A review of minibinder substitutions against an SseB domain protein

A phenylalanine on one of the target's strands was the landmark of this site, surrounded by side chains from a strand and two helices of the starting design, a 67-residue minibinder. The target was an SseB protein N-terminal domain-containing protein from Streptomyces. All structures and binding effects described here came from computation, and only experiments could confirm them.

Target sequence: MPVVDEVAAGRRGFARLLGEFRRAAVLVPFDAQGSLWTADFNGVRWICAFSDEEALSRFAHAQQDAGREWEYRTVLGARLLDVMVPMLPGPAGVALDAGSDEGMLFPPVEGVVPEAAVVDLGGTR

Starting binder: EEFFDEDGRELVSTDDSPEELVRRIYRLLLNPRSFGKLAIVARKIVKYGNKGSLDDESRESVEEALR

Predicted structure:
Amino acid sequence: MPVVDEVAAGRRGFARLLGEFRRAAVLVPFDAQGSLWTADFNGVRWICAFSDEEALSRFAHAQQDAGREWEYRTVLGARLLDVMVPMLPGPAGVALDAGSDEGMLFPPVEGVVPEAAVVDLGGTR
Amino acid sequence: EEFFDEDGRELVSTDDSPEELVRRIYRLLLNPRSFGKLAIVARKIVKYGNKGSLDDESRESVEEALR
């Protein structure tokens, strides 16, 4: 096997995870008012996406709102990151399967979301 | 308790700026050994985050994007 630098291996691992997410169809829930369900934490808005209906159901139960019928749309991860995140006001990212032990986050950084949606981490914009 | 690392430090803090939050999450993503910590951060976000409604214009834009 070719020699793998540990830094490069870490970045390749993330790139693979991102690629898998971008090709995945995920469920995106809506609130009772028909708005996309999001959580704003420290000024970053997070779209909550779920791998399947069971994951969404567990999330709805944890939110103490399992009694209503949760509307959702099925969306490719790539569409969430490339189209929907830039549409939201202010900084935004995606939280996948939040609340489970397998939850994951896709933050608004270069290489994850389009440049216009990137949060500047190091200075001037 | 559940939102702390093995050193007893908070994984993310409600005092973090948007930039600090994003930076912390990104550092965790670059280390596969930290993926369990990302799950904990995601749980904190949905547990303590403010549930926000989109304004009408944003809501319509999202609906069109989902068609």

That phenylalanine was target Phe41. The binder's first two helices also covered target Trp46 and Leu105, a loop paired with the backbone of target Asp40, and the third helix reached target Met84 and Met87. Each variant was built on and compared with the reference, meaning the best design up to that point.

The first variant was Pro18→Asp + Leu38→Ile. Binder Pro18, in the first helix, rested on target Gly43, and Leu38, in the second, on target Met104. When introduced into this binder, the pair had no appreciable effect on predicted binding. The aspartate added a backbone hydrogen bond to target Asn42 and the isoleucine also reached target Leu105, apparently with little net benefit. The starting design remained the reference.

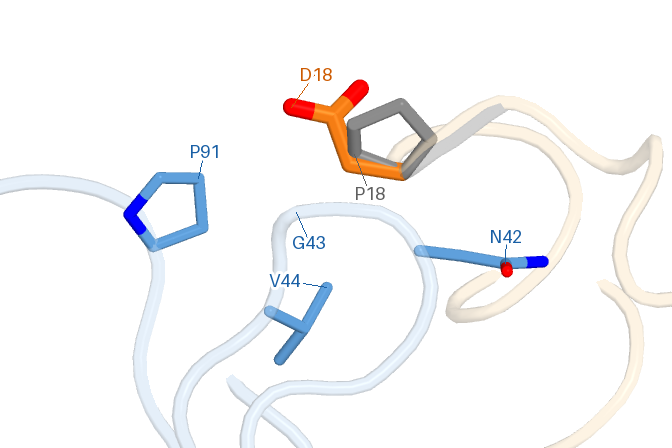
Binder Pro18→Asp, with the old side chain gray and the new one orange, beside target Asn42, Gly43 and Val44 in blue. Only one of the repeated predictions is pictured each time, with dashes for its possible hydrogen bonds; a bond that most other predictions lack is treated as absent in the text.

In Phe35→Arg + Val46→Ile + Asn50→Glu, the original phenylalanine lay against target Leu17, the valine against target Phe59 and Ala98, and the loop asparagine along target Asp40. The combination seemed to leave modelled affinity intact and was not kept. The arginine bonded to the backbone of target Glu102 and Gly103, perhaps offsetting the lost ring contact, while the other two positions kept their partners.

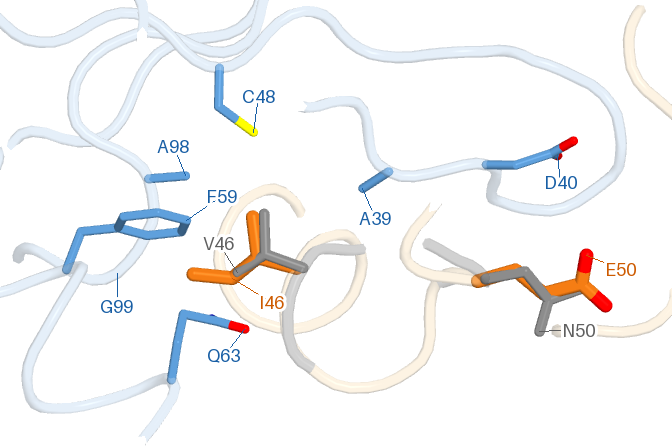
Binder Val46→Ile + Asn50→Glu with target Asp40, Phe59 and Ala98.

Asp15→Glu + Phe35→Arg + Leu38→Ala + Asn50→Arg changed a loop aspartate that grazed target Asn42, along with the residues facing target Leu17, Met104 and Asp40. With these in place, the target was predicted to be engaged better than by the reference, and this variant took over that role. Binder Arg35 now lay across target Phe14, Leu17 and Met104 and bonded to the backbone of target Gly10, while binder Ala38 made little contact. The smaller alanine may have made room for the arginine's long hydrocarbon stem, but no substitution was tested alone.

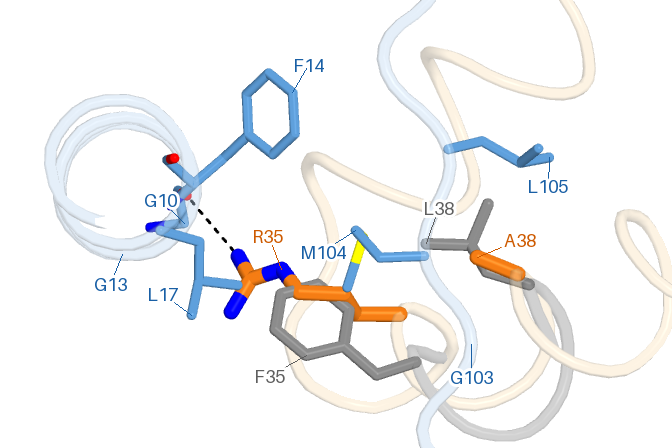
Binder Phe35→Arg + Leu38→Ala with target Gly10, Phe14, Leu17 and Met104.

Leu54→Val + Glu64→Gln + Ala65→Val replaced a loop leucine lying on target Arg45 and Leu88 and, in the third helix, a glutamate without a lasting partner and an alanine touching target Arg79 and Met87. Grafting these onto the reference left its computed grip essentially unchanged, and they were dropped. Binder Val65 added packing against target Arg79 and Val83, whereas binder Val54 scarcely reached its partners, so gain and loss may have cancelled.

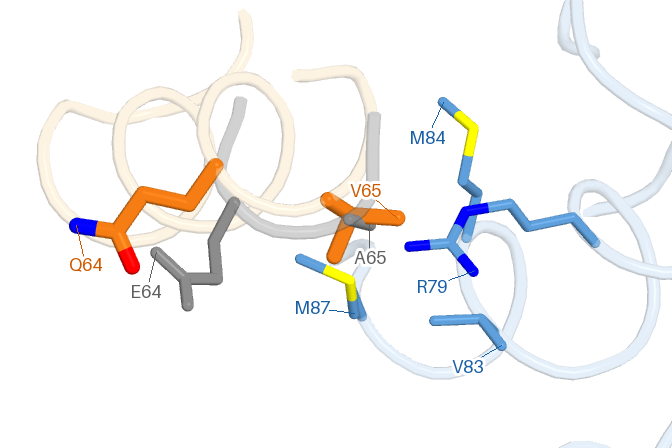
Binder Ala65→Val + Glu64→Gln with target Arg79, Val83, Met84 and Met87.

Next came Arg23→Met + Ile25→Met + Arg43→Gly. Binder Arg23 bonded to the backbone of target Leu121, the isoleucine sat among target Trp46, Leu105 and Pro107, and binder Arg43 covered target Gly99. Introduced together, they impaired predicted binding. The hydrogen bond disappeared, binder Met25 missed target Pro107, and the glycine offered almost no contact. Glycine also tends to destabilize helices, so any of the three could have contributed.

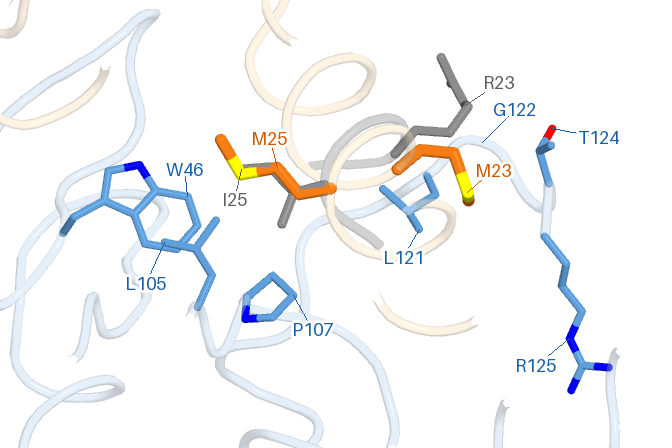
Binder Ile25→Met + Arg23→Met with target Trp46, Leu105, Pro107 and Leu121.

Ser13→Tyr + Ala39→His + Ala65→Glu altered a strand serine whose backbone bonded to target Asn42, an alanine against target Asp101 and Gly103, and the alanine beside target Arg79. The set appeared to leave computed affinity where it was, and the reference stood. The tyrosine kept the backbone bond, the histidine added one to target Gly103, and the glutamate formed a salt bridge with target Arg79. Such polar pairs compete with water, which may be why they brought no net gain.

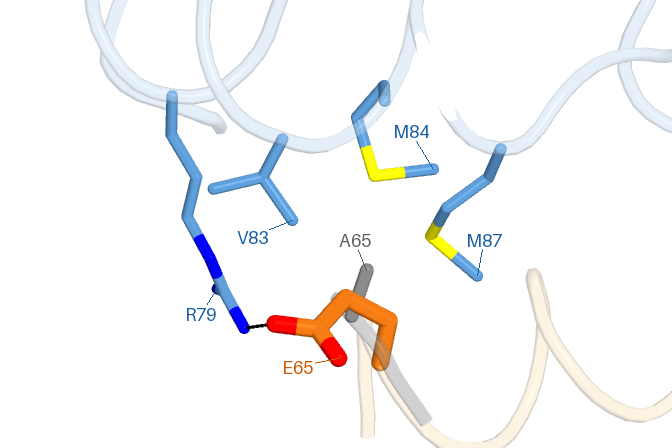
Binder Ala65→Glu with target Arg79, Val83, Met84 and Met87.

In Thr14→Ser + Ala38→Leu + Lys44→Leu + Arg50→Gly, the threonine and lysine had flanked target Phe41, the alanine had skimmed target Met104, and the arginine had paired with target Asp40. With these substitutions, the target was engaged in the model about as well as by the reference, which was retained. Binder Leu38 met target Met104 and Leu105, while contact with target Phe41 thinned. Even glycine kept the bond to target Asp40, as suits an interaction between backbones.

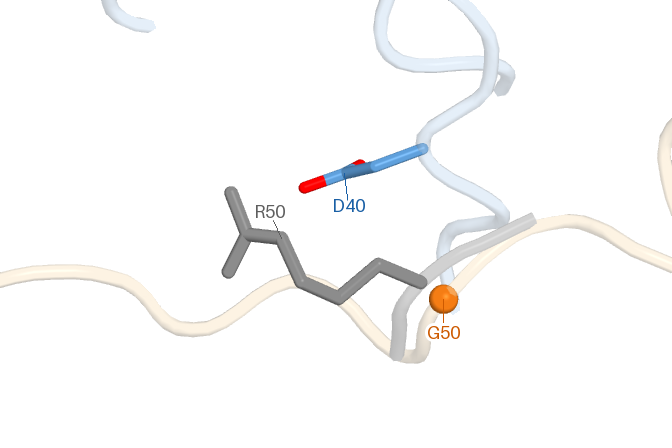
Binder Arg50→Gly with target Asp40.

Glu19→Asp + Leu21→Glu + Leu30→Ala + Ala39→Tyr fell mostly on the first helix. The old residues touched, in order, target Val119, target Phe41 and Val44, target Arg11 and Phe14, and target Asp101 and Gly103. Adding the set to the reference loosened its predicted grip. Binder Glu21 bonded to target Asn42 but placed a charge against nonpolar side chains, and binder Asp19 and Ala30 fell almost out of contact. These costs probably outweighed the tyrosine's new backbone bond to target Gly103.

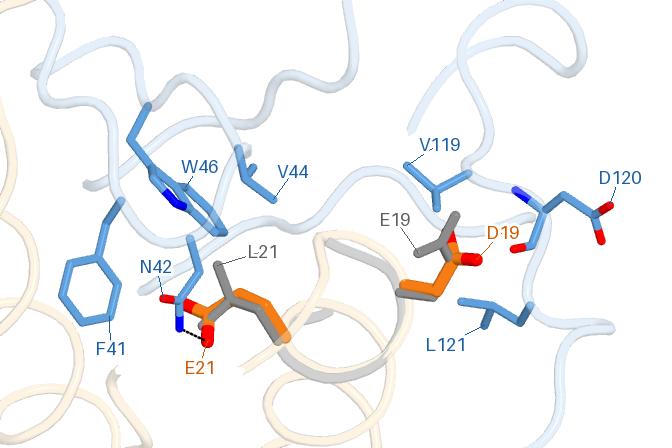
Binder Leu21→Glu + Glu19→Asp with target Phe41, Asn42, Val44 and Val119.

Val22→Ser + Leu30→Phe changed a first-helix valine nestled among target Pro108, Val119 and Leu121, and the leucine on target Arg11 and Phe14. In this binder, the pair weakened modelled binding. The phenylalanine kept the leucine's partners, but the serine held only target Pro108, and binder Arg23 lost its bond to target Leu121. A small polar group in a hydrophobic patch was the likelier cause, though the larger ring could not be excluded.

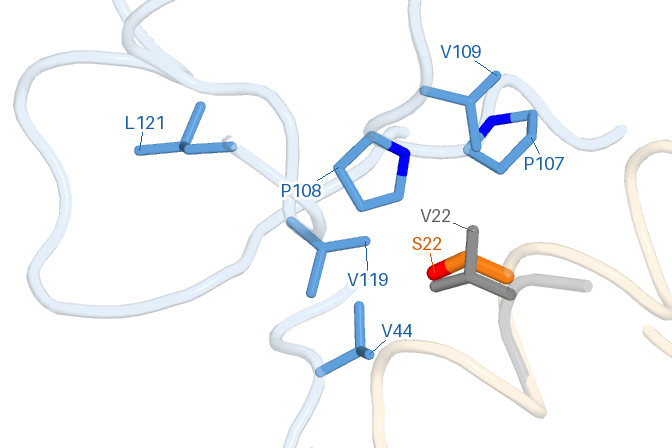
Binder Val22→Ser with target Pro108, Val119 and Leu121.

Arg35→Phe + Ser53→Asp removed the arginine spanning target Gly10, Phe14, Leu17 and Met104, and a loop serine bonded to target Asp31. Predicted affinity seemed intact, and the reference did not change. The phenylalanine retained target Leu17 and Met104, and the aspartate's backbone bonded to target Arg45. This suggested that binder Arg35 alone did not account for the earlier gain.

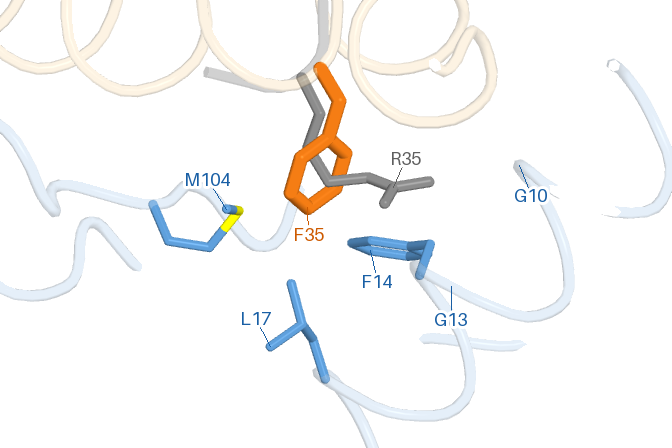
Binder Arg35→Phe with target Gly10, Phe14, Leu17 and Met104.

Glu15→Ser + Arg35→Tyr + Arg50→Thr replaced the same arginine, plus the loop residues near target Asn42 and Asp40. With them in place, the target was expected to be held about as well as before, and they were not adopted. The tyrosine covered target Leu17 and Met104, and the threonine preserved the backbone pairing. Either a ring or an arginine stem apparently served at binder position 35.

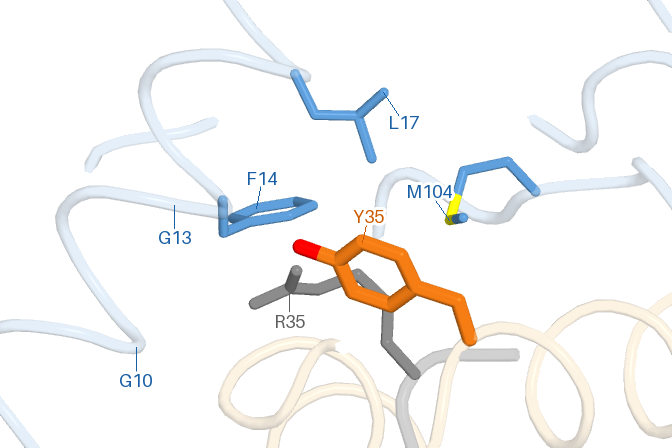
Binder Arg35→Tyr with target Gly10, Phe14, Leu17 and Met104.

In Thr14→Ser + Gly49→Asp + Arg59→Tyr, the threonine had touched target Phe41, the loop glycine had brushed target Ala39 through Phe41, and the third-helix arginine had leaned on target Ser35. Grafted onto the reference, they loosened its computed hold. Binder Asp49 bonded to the backbone of target Asp40, while binder Arg50 lost its own pairing there. The serine drew back from target Phe41, and the tyrosine met target Gly34 and Ser35. Disruption of the backbone pairing by the new aspartate was a plausible cause, although it was not isolated.

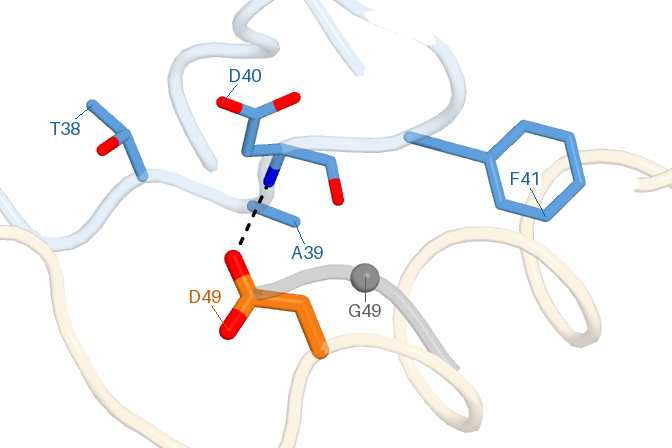
Binder Gly49→Asp with target Thr38, Ala39, Asp40 and Phe41.

Val12→Ala + Pro18→Arg + Ala42→Thr + Arg67→Ile involved a strand valine on target Phe41, the proline on target Gly43, a second-helix alanine against target Ala98 and Leu105, and the terminal arginine near target Arg73. When introduced, they impaired predicted binding. Binder Ala12 no longer reached target Phe41, although binder Arg18 found target Val44, Pro91 and Val119, and binder Thr42 bonded to the backbone of target Met104. Lost cover on the ring, or crowding by the branched threonine, may have outweighed these additions.

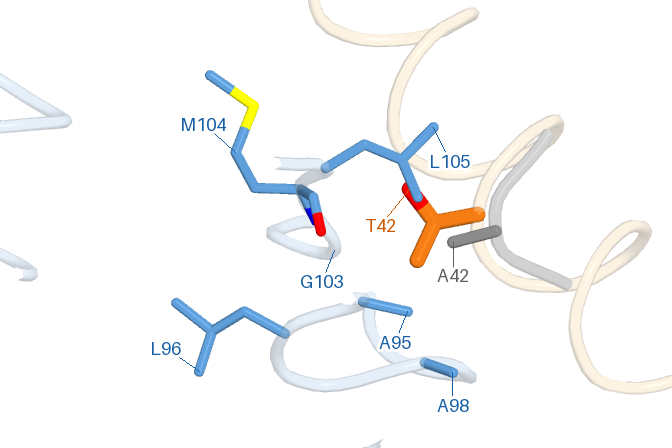
Binder Ala42→Thr with target Ala95, Ala98, Gly103, Met104 and Leu105.

Arg24→Lys + Asp55→Glu + Glu57→Gln changed one first-helix residue and two loop residues, none in sustained contact with the target. The set seemed to enhance modelled affinity and gave the new reference. Binder Gln57 paired backbones with target Leu36, lay against target Leu36 and Leu88, and bonded to the backbone of target Met87. Nearby, binder Arg59 gained target Phe30 and a salt bridge to target Glu71. A neutral amide probably settled among leucines more easily than a carboxylate, though the other two substitutions, still without partners, could have helped indirectly.

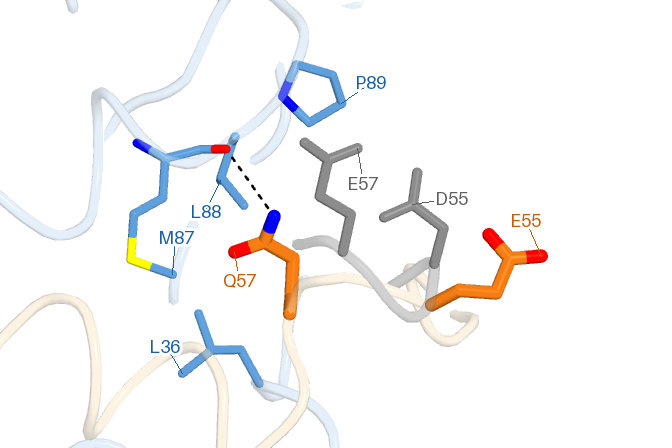
Binder Glu57→Gln + Asp55→Glu with target Leu36, Met87, Leu88 and Pro89.

Glu2→Lys + Glu15→Asp + Pro32→Ser + Ala38→Leu altered a first-strand residue off the interface and residues that only skirted target Asn42, Gly10 and Met104, respectively. With these in place, predicted engagement roughly matched that of the reference, which stayed. Binder Leu38 again reached target Met104, but binder Arg35 lost its bond to target Gly10, possibly an even trade.

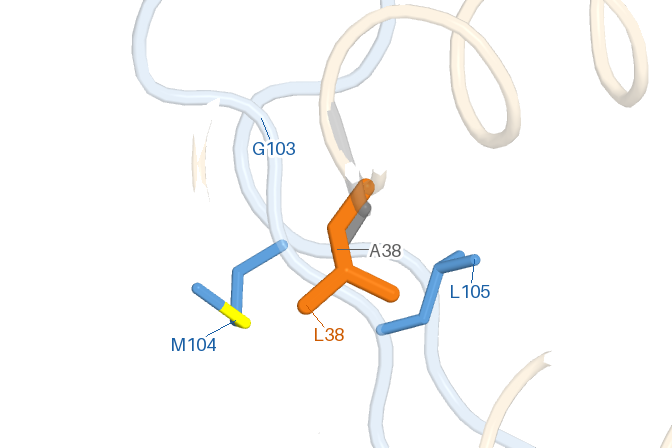
Binder Ala38→Leu with target Gly103, Met104 and Leu105.

Glu10→Phe + Ser34→Asp changed a loop glutamate and a serine early in the second helix, neither with a regular target partner. Grafting them onto the reference loosened its modelled grip. The new residues also stayed off the target, while packing elsewhere shifted in both directions. The contacts did not explain the decline.

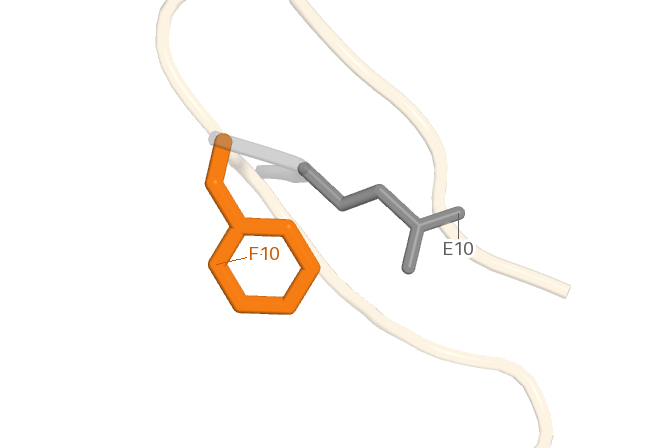
Binder Glu10→Phe, with no target residue close enough to be drawn.

Glu2→Lys + Ser34→Asp combined the first-strand and second-helix substitutions, both at positions lacking persistent target contact. Introduced together, they improved predicted binding and were kept. Neither new residue engaged the target. Elsewhere, binder Phe3 reached target Phe41 as binder Thr14 and Lys44 left it, and binder Arg43 bonded to the backbone of target Gly99. Both gains had also appeared in the preceding two variants, so the cause remained unclear. Each substitution had already been tried without benefit in other company, suggesting that context mattered.

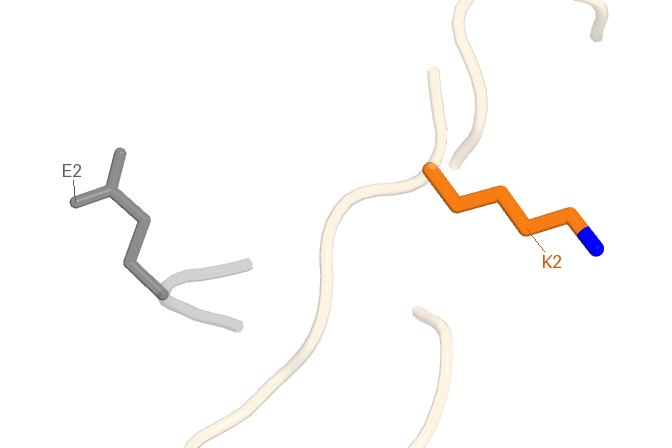
Binder Glu2→Lys, with no target residue near enough to be shown.

This last variant was the best overall, predicted to be far better than the start and modelled with a confident interface. It carried Glu2→Lys + Asp15→Glu + Arg24→Lys + Ser34→Asp + Phe35→Arg + Leu38→Ala + Asn50→Arg + Asp55→Glu + Glu57→Gln.

Final binder: EKFFDEDGRELVSTEDSPEELVRKIYRLLLNPRDRGKAAIVARKIVKYGRKGSLEDQSRESVEEALR

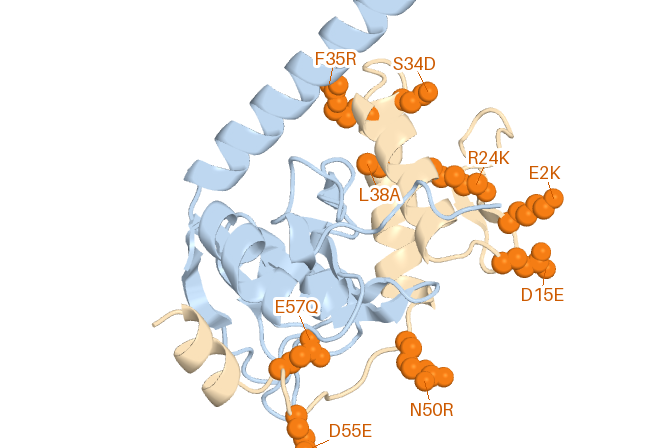
The whole final complex, with the target pale blue, the binder pale orange and the side chains that differ from the start as orange spheres.

The predictions favored a hydrophobic center, with binder Val12, Leu21, Ile45 and Tyr48 around target Phe41, binder Ile25 on target Trp46, Leu105 and Pro107, and binder Val22 on target Pro108 and Leu121. They also favored small residues at binder positions 42 and 49, backbone pairing from binder position 50 to target Asp40, and a neutral glutamine at binder position 57 beside target Leu36 and Leu88. Binder position 35 accepted arginine or an aromatic ring, position 38 small or larger aliphatic groups, and position 50 every side chain tried. The changes to avoid, each inferred from combined substitutions, were charge or polarity at binder positions 21 and 22, added bulk at 42 and 49, a smaller side chain at 12, and loss of binder Arg23, Ile25 or Arg43.